# Fitting a minibinder to a minor capsid protein

This site on the minor capsid protein posed a problem of mixed chemistry. Its nonpolar side chains lay among charged ones and stretches of exposed backbone, so a binder had to cover greasy surface without leaving polar groups stranded.

Target sequence: MMKPIPRSLLIHTAAVVAEKTDRWGEISETSTETLKYVRIEPTESYTSDKQNNRVKVDAVMYYDCRNSSPSNFKFVPGAKVIFEKMEYRIASIKRYDTNAPHHYEIGLSL

Starting minibinder, 82 residues: RDLNVDVYYFKLGKTPILYIEDPENDSVYIVEKGKVKEYSFKEWKKLSKSKPGLVKAYVSYNGDMEKAQEIGEKIVEEYLNQ

Predicted complex (target, then binder):
Amino acid sequence: MMKPIPRSLLIHTAAVVAEKTDRWGEISETSTETLKYVRIEPTESYTSDKQNNRVKVDAVMYYDCRNSSPSNFKFVPGAKVIFEKMEYRIASIKRYDTNAPHHYEIGLSL
Amino acid sequence: RDLNVDVYYFKLGKTPILYIEDPENDSVYIVEKGKVKEYSFKEWKKLSKSKPGLVKAYVSYNGDMEKAQEIGEKIVEEYLNQ
Repeated sequence: MMKPIPRSLLIHTAAVVAEKTDRWGEISETSTETLKYVRIEPTESYTSDKQNNRVKVDAVMYYDCRNSSPSNFKFVPGAKVIFEKMEYRIASIKRYDTNAPHHYEIGLSL
Repeated sequence: RDLNVDVYYFKLGKTPILYIEDPENDSVYIVEKGKVKEYSFKEWKKLSKSKPGLVKAYVSYNGDMEKAQEIGEKIVEEYLNQ
């Protein structure tokens, strides 16, 4: 059984910004959460959006369900991720399970 | 015989690496090609910033973690007794 990803490998901190719009199309709420004990690694891969367009994935964020903070964070497609002054958008959300949720791999697009 | 370590198996390309945490002694042991290198957690954090793909290598491992734990414990015990 795979152990949680150790915090000693989860060396990064990032901000996740989610926006909600009201019925007039204006931003009615913005939330920012700081994720600690995550790992963001560069990659060159592709995913598909809901219209089956190819979207380049420039980095993957690893979030461990046990060791990352805050606990039980809920990822939302298209949310903004700010890391090292770069703005990414969440392009894919993949959860990996053992007997229970183990970690997420979050595709990040510039 | 009171070794309390956590052993993790990384595979960077074709090179197996045991990553061993000993938090009670503020030590990390890296075992590569039969050689043990010891770092503090602070030293390891600095070094690991230059090693992209460590988490990918860990989560891609599909081996026997119980066997890796057993082997890593023996290696560290031997290292510390020399």

The site joined the target's N-terminal segment (M1 to I11, with a short helix from R7 to L9) to the strand residues R39, E41, Y62, H103 and E105. Each variant was built on the best design so far, the incumbent, and compared with it. All structures and outcomes came from computation, and none was measured by experiment.

## 1. Y8W

Binder Y8, on the first strand, rested against target K3 and P6. Against the incumbent, the Y8W variant was predicted to lose on affinity. Tryptophan kept both contacts and added a hydrogen bond to the backbone of target P4, so the contacts did not explain the loss.

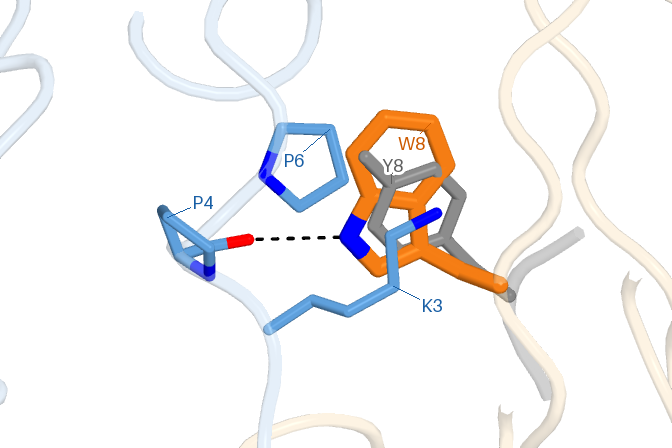
Y8W beside target K3, P4 and P6, with the old side chain gray, the new one orange and the target's residues blue. In every panel, a dashed line is a polar contact in that particular model; the description keeps to bonds found in a majority of the models.

## 2. V7Y

Next door, binder V7 hydrogen-bonded through its backbone to target K3. Introduced into the incumbent, V7Y produced a computed loss in binding. The tyrosine only grazed that lysine, which gained a salt bridge with binder D6 but lost its bonds to position 7 and binder Q69. The larger ring may have disturbed how the strand met the lysine.

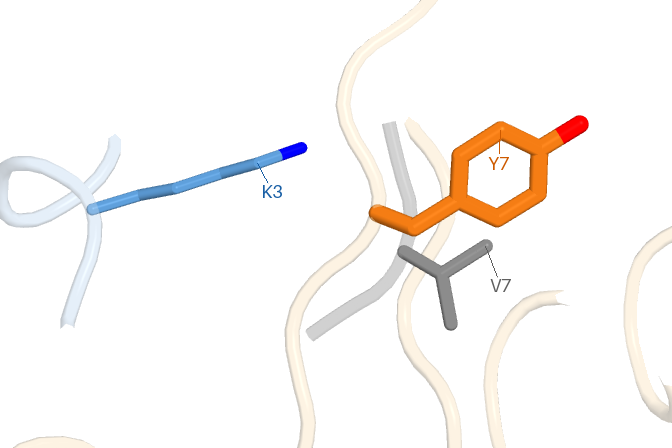
V7Y beside target K3.

## 3. S48W

Binder S48, in the first helix, lay at the fringe of target S8, I11 and R39. S48W was expected to weaken binding. The new residue made a backbone hydrogen bond to target R39, but its ring found no packing, suggesting that bulk had little to offer here.

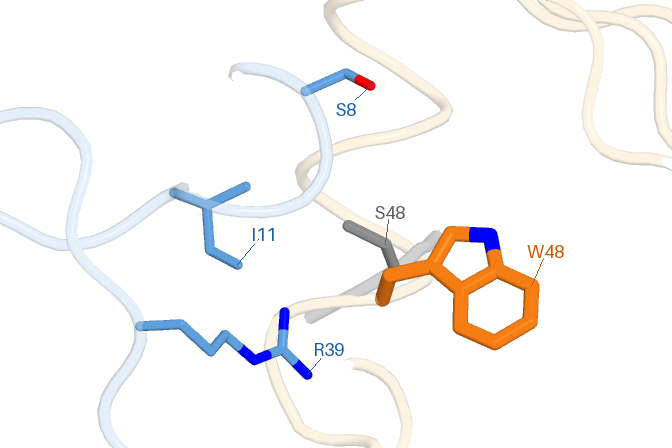
S48W with target S8, I11 and R39.

## 4. Y19F and M65Q

Binder Y19, on the second strand, hydrogen-bonded to target S8 and leaned on L9, while binder M65, in the third helix, brushed target M1. This variant was predicted to win on affinity and became the incumbent.

Phenylalanine gave up the hydrogen bond but lay against target P6, S8 and L9. Binder E21 gained packing and a hydrogen bond to the backbone at target S8, as binder F41 lost touch with it. Q65 stayed peripheral. Removing the hydroxyl plausibly let the ring settle on nonpolar surface, though the two mutations were not separated.

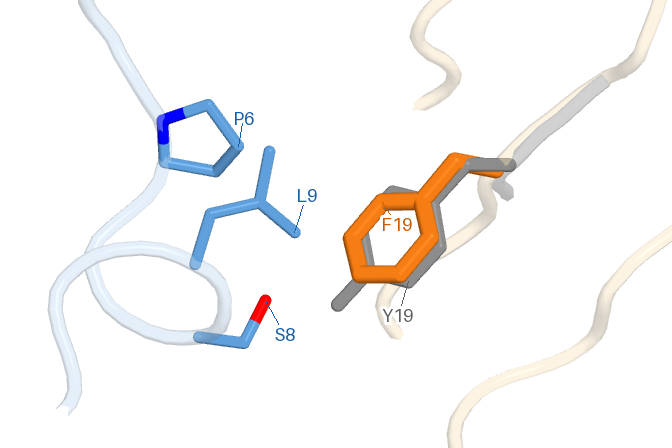
Y19F with target P6, S8 and L9.

## 5. E21N and Y58N

Binder E21, on the second strand, touched target P6 and hydrogen-bonded to the side chain and backbone of S8. Binder Y58, in the second helix, covered target M2, I5 and P6 and bonded to the backbone of K3 and P4. Together, the mutations produced a large predicted loss in binding.

The pose shifted, leaving N21 with only a hydrogen bond to target S8 and N58 against target L9. Both replacements were probably too short to preserve the grip on the N-terminal segment.

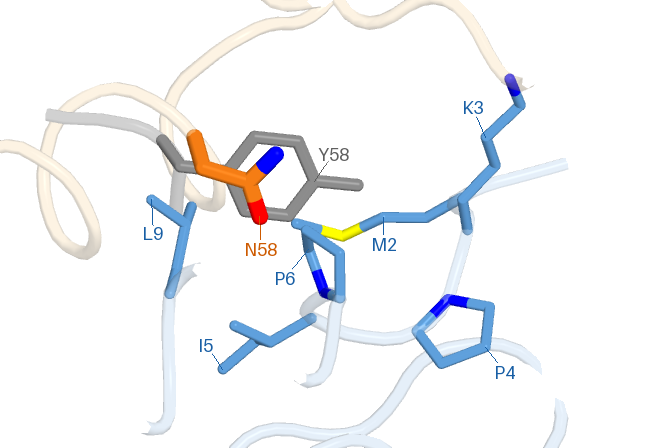
Y58N with target M2, K3, P4, I5, P6 and L9.

## 6. K49F and K56Y

Binder K49, in the first helix, lay against target I11, and binder K56, in the second, made a backbone hydrogen bond to target E41. The pair was expected to weaken binding sharply. F49 still met target I11, but Y56 only skimmed E41 and Y62, and packing on target S8 thinned. Removing positive charge near an acidic residue may have contributed.

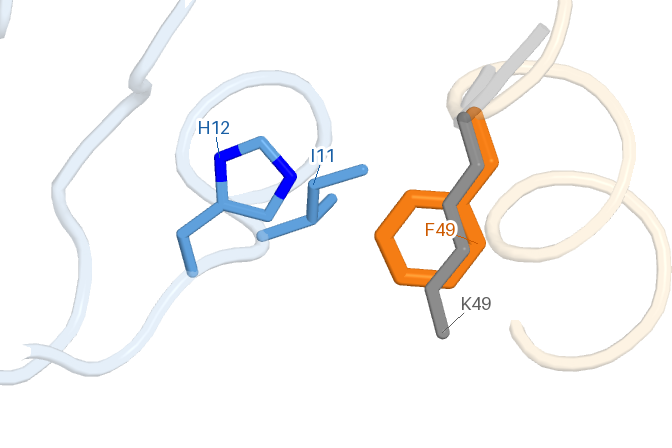
K49F near target I11 and H12.

## 7. K49V and Y58D

These mutations replaced the binder lysine beside target I11 and the tyrosine spanning target M2 to P6. The variant was predicted to lose heavily on affinity. V49 kept its contact, but D58 hardly reached the target, and binder residues 54 to 56 lost their backbone bonds to target E41. A short carboxylate was probably a poor substitute for a ring on this nonpolar surface.

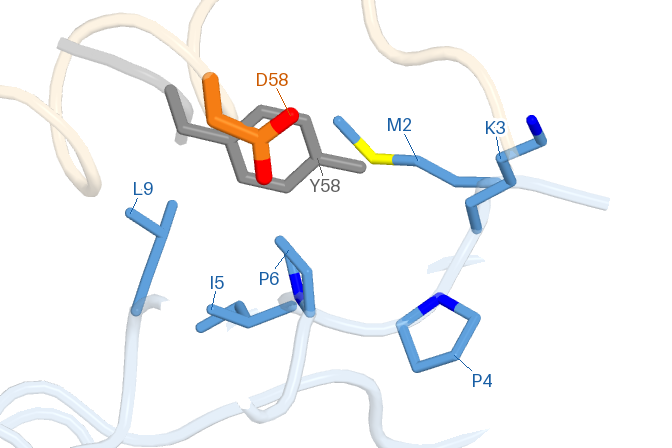
Y58D with target M2, K3, P4, I5, P6 and L9.

## 8. E21K and V55I

Binder E21 held target S8, while binder V55, in the second helix, nestled among target I5, L9, R39 and Y62 and bonded through its backbone to E41. Introduced together, the mutations produced a large computed loss in binding. No reliable pose emerged, so contacts could not be assigned. Lysine cannot accept hydrogen bonds through its side chain as glutamate does, but this variant alone could not apportion blame.

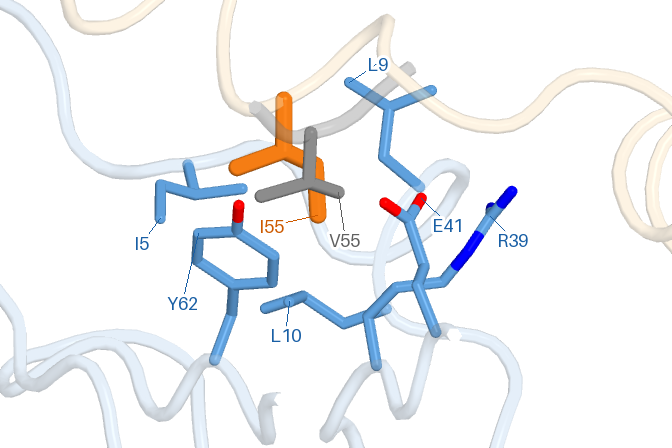
V55I with target I5, L9, L10, R39, E41 and Y62.

## 9. F19N and Y61H

Binder F19 covered target P6, S8 and L9, and the binder's loop residue Y61 grazed target M2. The mutations were expected to weaken binding. N19 hydrogen-bonded to target S8 but lost the ring's packing, and H61 made no lasting contact. The polar bond apparently did not repay the uncovered surface, although H61 may have shared the cost.

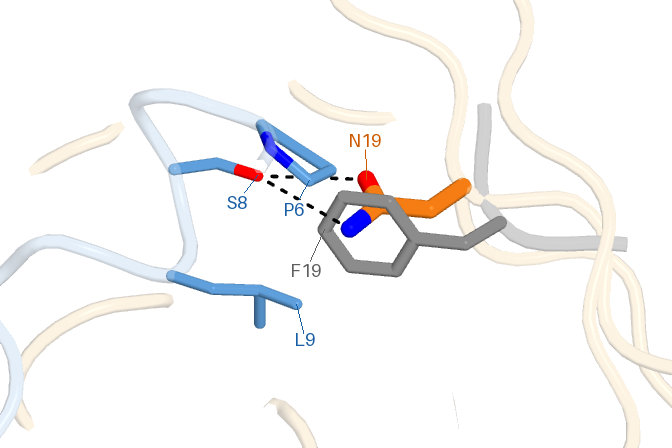
F19N with target P6, S8 and L9.

## 10. Y8W and F19Y

Binder Y8 touched target K3 and P6, and binder F19 lay across target P6, S8 and L9. Against the incumbent, this variant was predicted to lose on affinity.

W8 again bonded to the backbone of target P4. Y19 recovered its hydrogen bond to target S8, while binder E21 and W44 lost theirs to that serine's backbone. The hydroxyl may have displaced better partners, but Y8W had already fared worse alone and could account for the result.

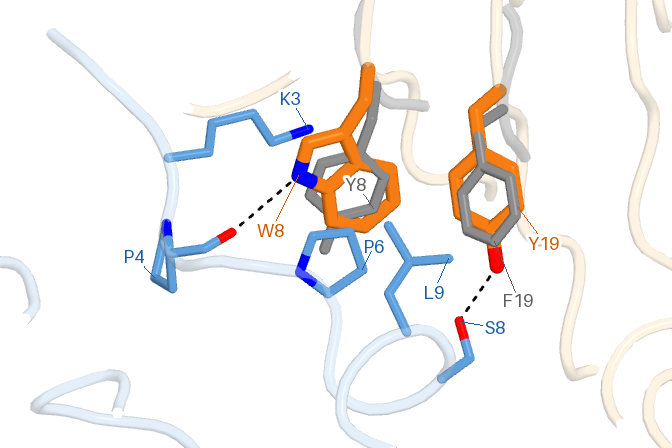
F19Y and Y8W with target K3, P4, P6, S8 and L9.

## 11. V55I

Binder V55 occupied the patch formed by target I5, L9, R39 and Y62. Introduced alone, V55I produced a predicted gain in binding and was carried forward.

Isoleucine kept the same packing partners, and its extra carbon probably filled the space more fully. Backbone bonds from binder positions 54 and 55 to target E41 disappeared, but binder P52 settled against E41 and binder K56 formed a salt bridge with target E105. This result also pointed to E21K as the likely liability in variant 8.

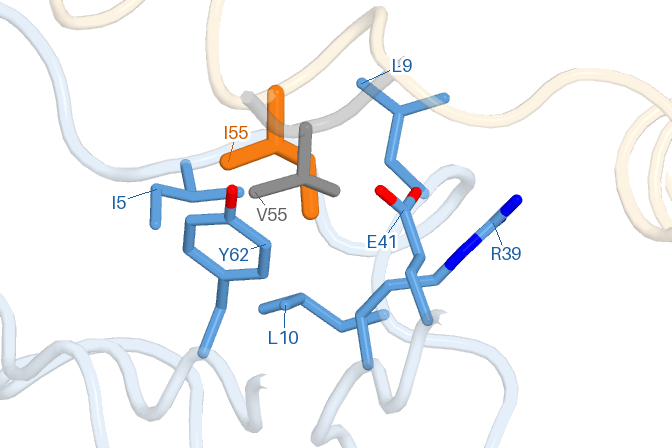
V55I with target I5, L9, L10, R39, E41 and Y62.

## 12. G53K and K56R

Binder G53, in the loop before the second helix, made a backbone hydrogen bond to target E41, and binder K56 paired with target E105. The mutations were expected to weaken binding greatly, and the complex could not be placed with confidence. Arginine preserved the charge, so suspicion fell on the loss of glycine, which permits tight turns and close approaches. Neither change was tested alone.

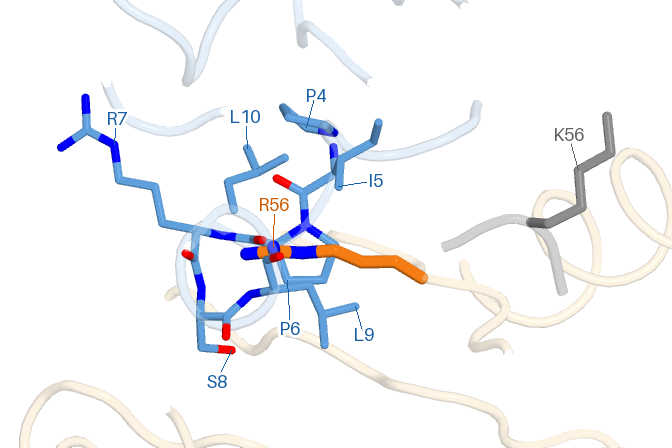
K56R in the variant laid onto the earlier design's pose, with target P4 through L10.

## 13. G53R and I55M

Binder G53 bonded to target E41, and binder I55 sat among target I5, L9, R39 and Y62. The variant was predicted to lose on affinity by a wide margin. M55 kept those neighbors, but R53 lost the backbone bond and made only glancing contact with target E41 and P42. The salt bridge to target E105 also broke. A long side chain may have distorted the loop, and flexible methionine may have fitted less snugly.

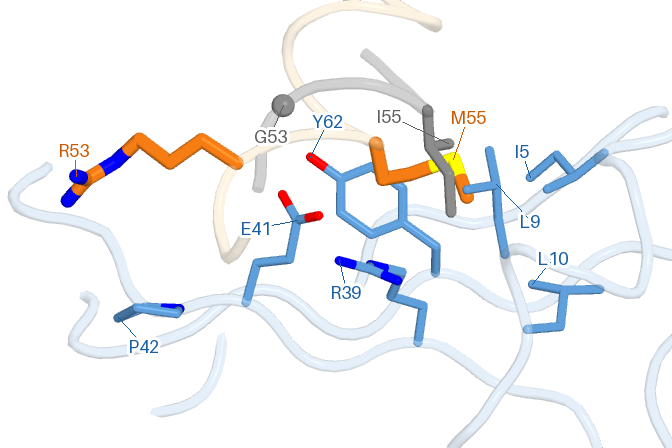
I55M and G53R with target I5, L9, L10, R39, E41, P42 and Y62.

## 14. Y8V and E21Q

Binder Y8 rested on target K3 and P6, while binder E21 touched target P6 and hydrogen-bonded to S8. Introduced into the incumbent, the pair produced a computed gain in binding, and both were kept.

Valine retained tyrosine's partners with less bulk. Q21 preserved glutamate's contacts and added a hydrogen bond to the backbone of target R7, while binder S48 engaged target I11 and R39. An amide both donates and accepts hydrogen bonds and is cheaper to bury than a charge, which may have helped, though credit belonged to the pair.

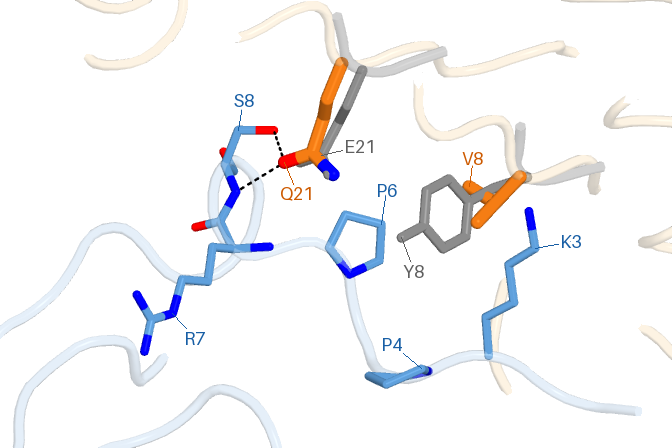
E21Q and Y8V with target K3, P4, P6, R7 and S8.

## 15. K51M and Q65I

The binder's loop residue K51 made a backbone hydrogen bond to target R39, and binder Q65 brushed target M1 and K3. These mutations were expected to weaken binding severely, and no dependable pose was found. Both exchanged polar side chains for nonpolar ones, but the earlier contacts offered no clear explanation.

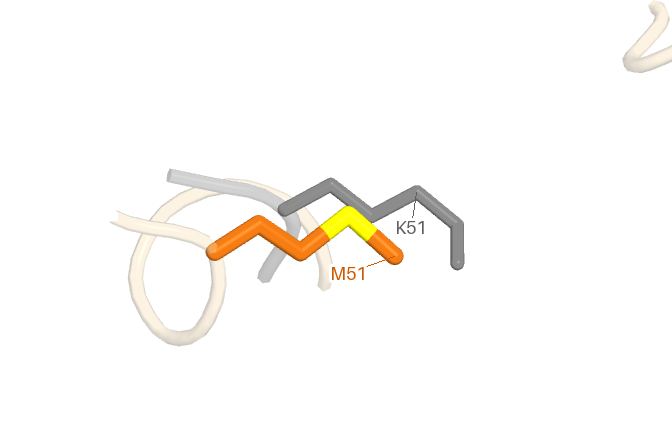
K51M, with no target residue close enough to be drawn.

## 16. P52H and L54V

Binder P52 lay against target E41, and binder L54, at the start of the second helix, touched target L9. The variant was predicted to lose badly on affinity. H52 met target P42 instead, and V54 lost the leucine contact, only skimming E41. Giving up proline's rigidity and leucine's reach may have loosened this corner.

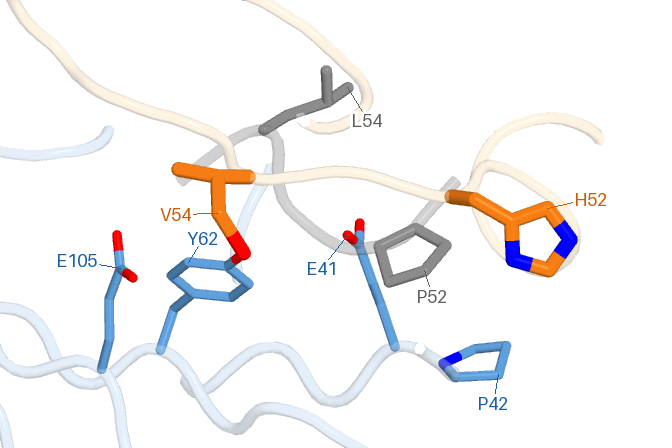
L54V and P52H, with the old binder laid onto the new pose, beside target E41, P42, Y62 and E105.

## 17. K49Q and I55L

Binder K49 now only grazed target I11 and R39, while binder I55 contacted target I5, L9, R39 and Y62. Together, the mutations produced a large predicted loss in binding. Q49 met target I11 and L55 kept isoleucine's partners, yet binder G53 lost its bond to target E41 and binder K56 its bridge to E105. Leucine's different branching may have nudged the helix, though K49Q could not be excluded.

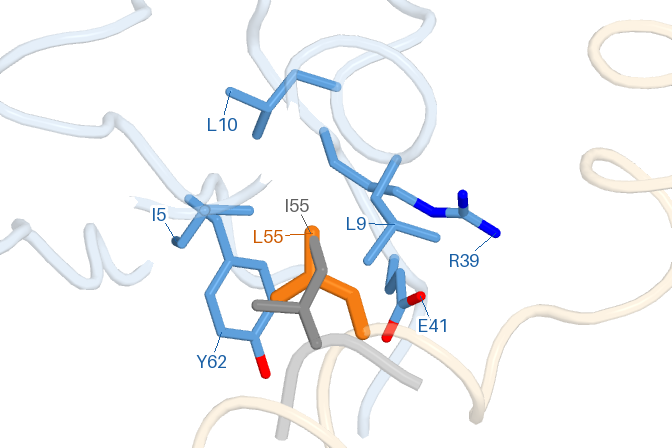
I55L with target I5, L9, L10, R39, E41 and Y62.

## 18. V7E and Y58W

Binder V7 hydrogen-bonded through its backbone to target K3. Binder Y58 covered target M2 and P6 and bonded to the backbone of K3. The pair was expected to weaken binding markedly and yielded no trustworthy pose. Tryptophan is aromatic but lacks tyrosine's shape and hydroxyl, and glutamate favors strands less than valine does, so either could have been responsible.

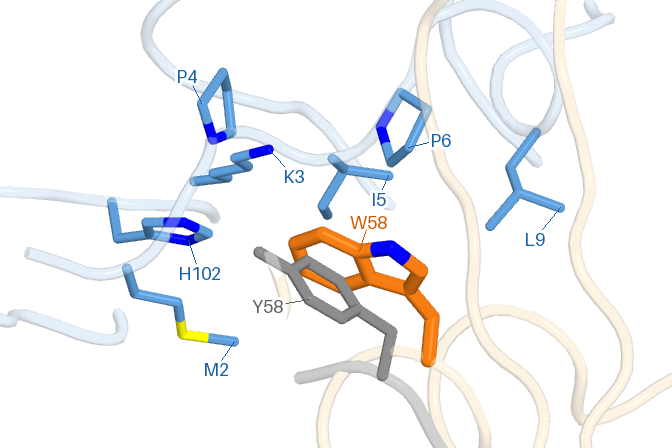
Y58W with target M2, K3, P4, I5, P6, L9 and H102.

## 19. I55G

Binder I55 packed between target I5, L9, R39 and Y62. Against the incumbent, the I55G variant was predicted to lose heavily on affinity. All that packing vanished, although binder residues 54 to 56 regained backbone bonds to target E41. Those bonds apparently could not replace a buried side chain, and glycine may also have destabilized the helix.

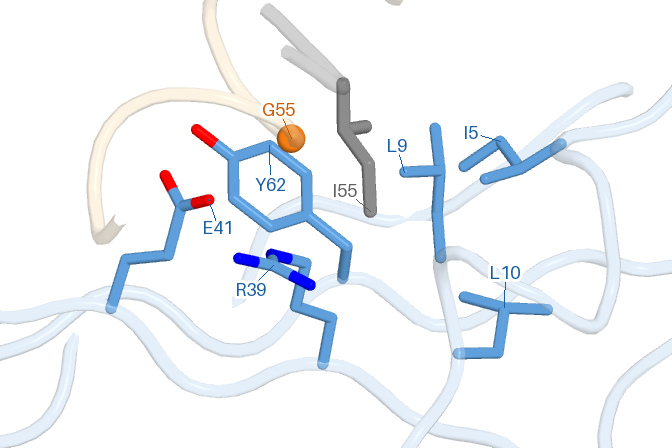
I55G with target I5, L9, L10, R39, E41 and Y62.

## What this target wants from a binder

Variant 14 was the best overall, carrying Y8V, Y19F, E21Q, V55I and M65Q. It was predicted to bind far better than the starting design, with a confidently modelled interface.

Final sequence: RDLNVDVVYFKLGKTPILFIQDPENDSVYIVEKGKVKEYSFKEWKKLSKSKPGLIKAYVSYNGDQEKAQEIGEKIVEEYLNQ

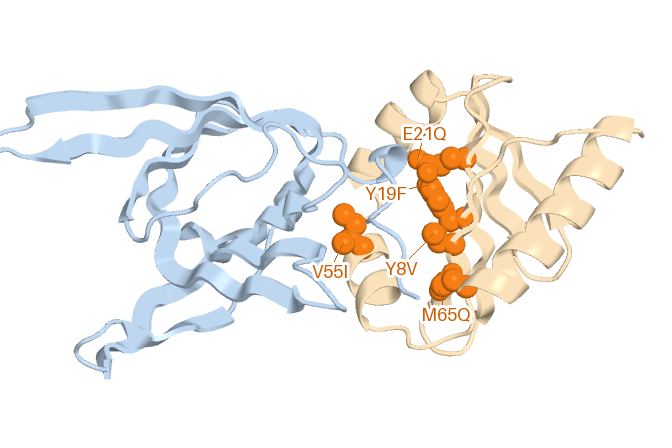
The final complex, with the target pale blue, the binder pale orange and side chains that differ from the start as orange spheres.

The predictions favored a fitted nonpolar side chain at binder position 55, against target I5, L9, R39 and Y62. This was the clearest lesson, since single mutations placed isoleucine above valine and far above glycine.

Along the target's N-terminal segment, they favored phenylalanine at binder position 19 over target P6 and L9, glutamine at 21 bonding to target R7 and S8, and tyrosine at 58 reaching the backbone of target K3. Valine suited binder positions 7 and 8. Across the site, they favored a small polar S48 beside target R39, an intact binder turn from K51 to L54 along target R39 and E41, and K56 opposite target E105. Most of these preferences rested on paired mutations and were less certain.

The predictions disfavored added bulk at binder positions 7, 8 and 48 and, more tentatively, short polar residues at 19 and 58, lysine at 21, long side chains at 53, and leucine or methionine at 55. An extra hydrogen bond was no guarantee of better predicted binding, particularly when it came at the expense of packing.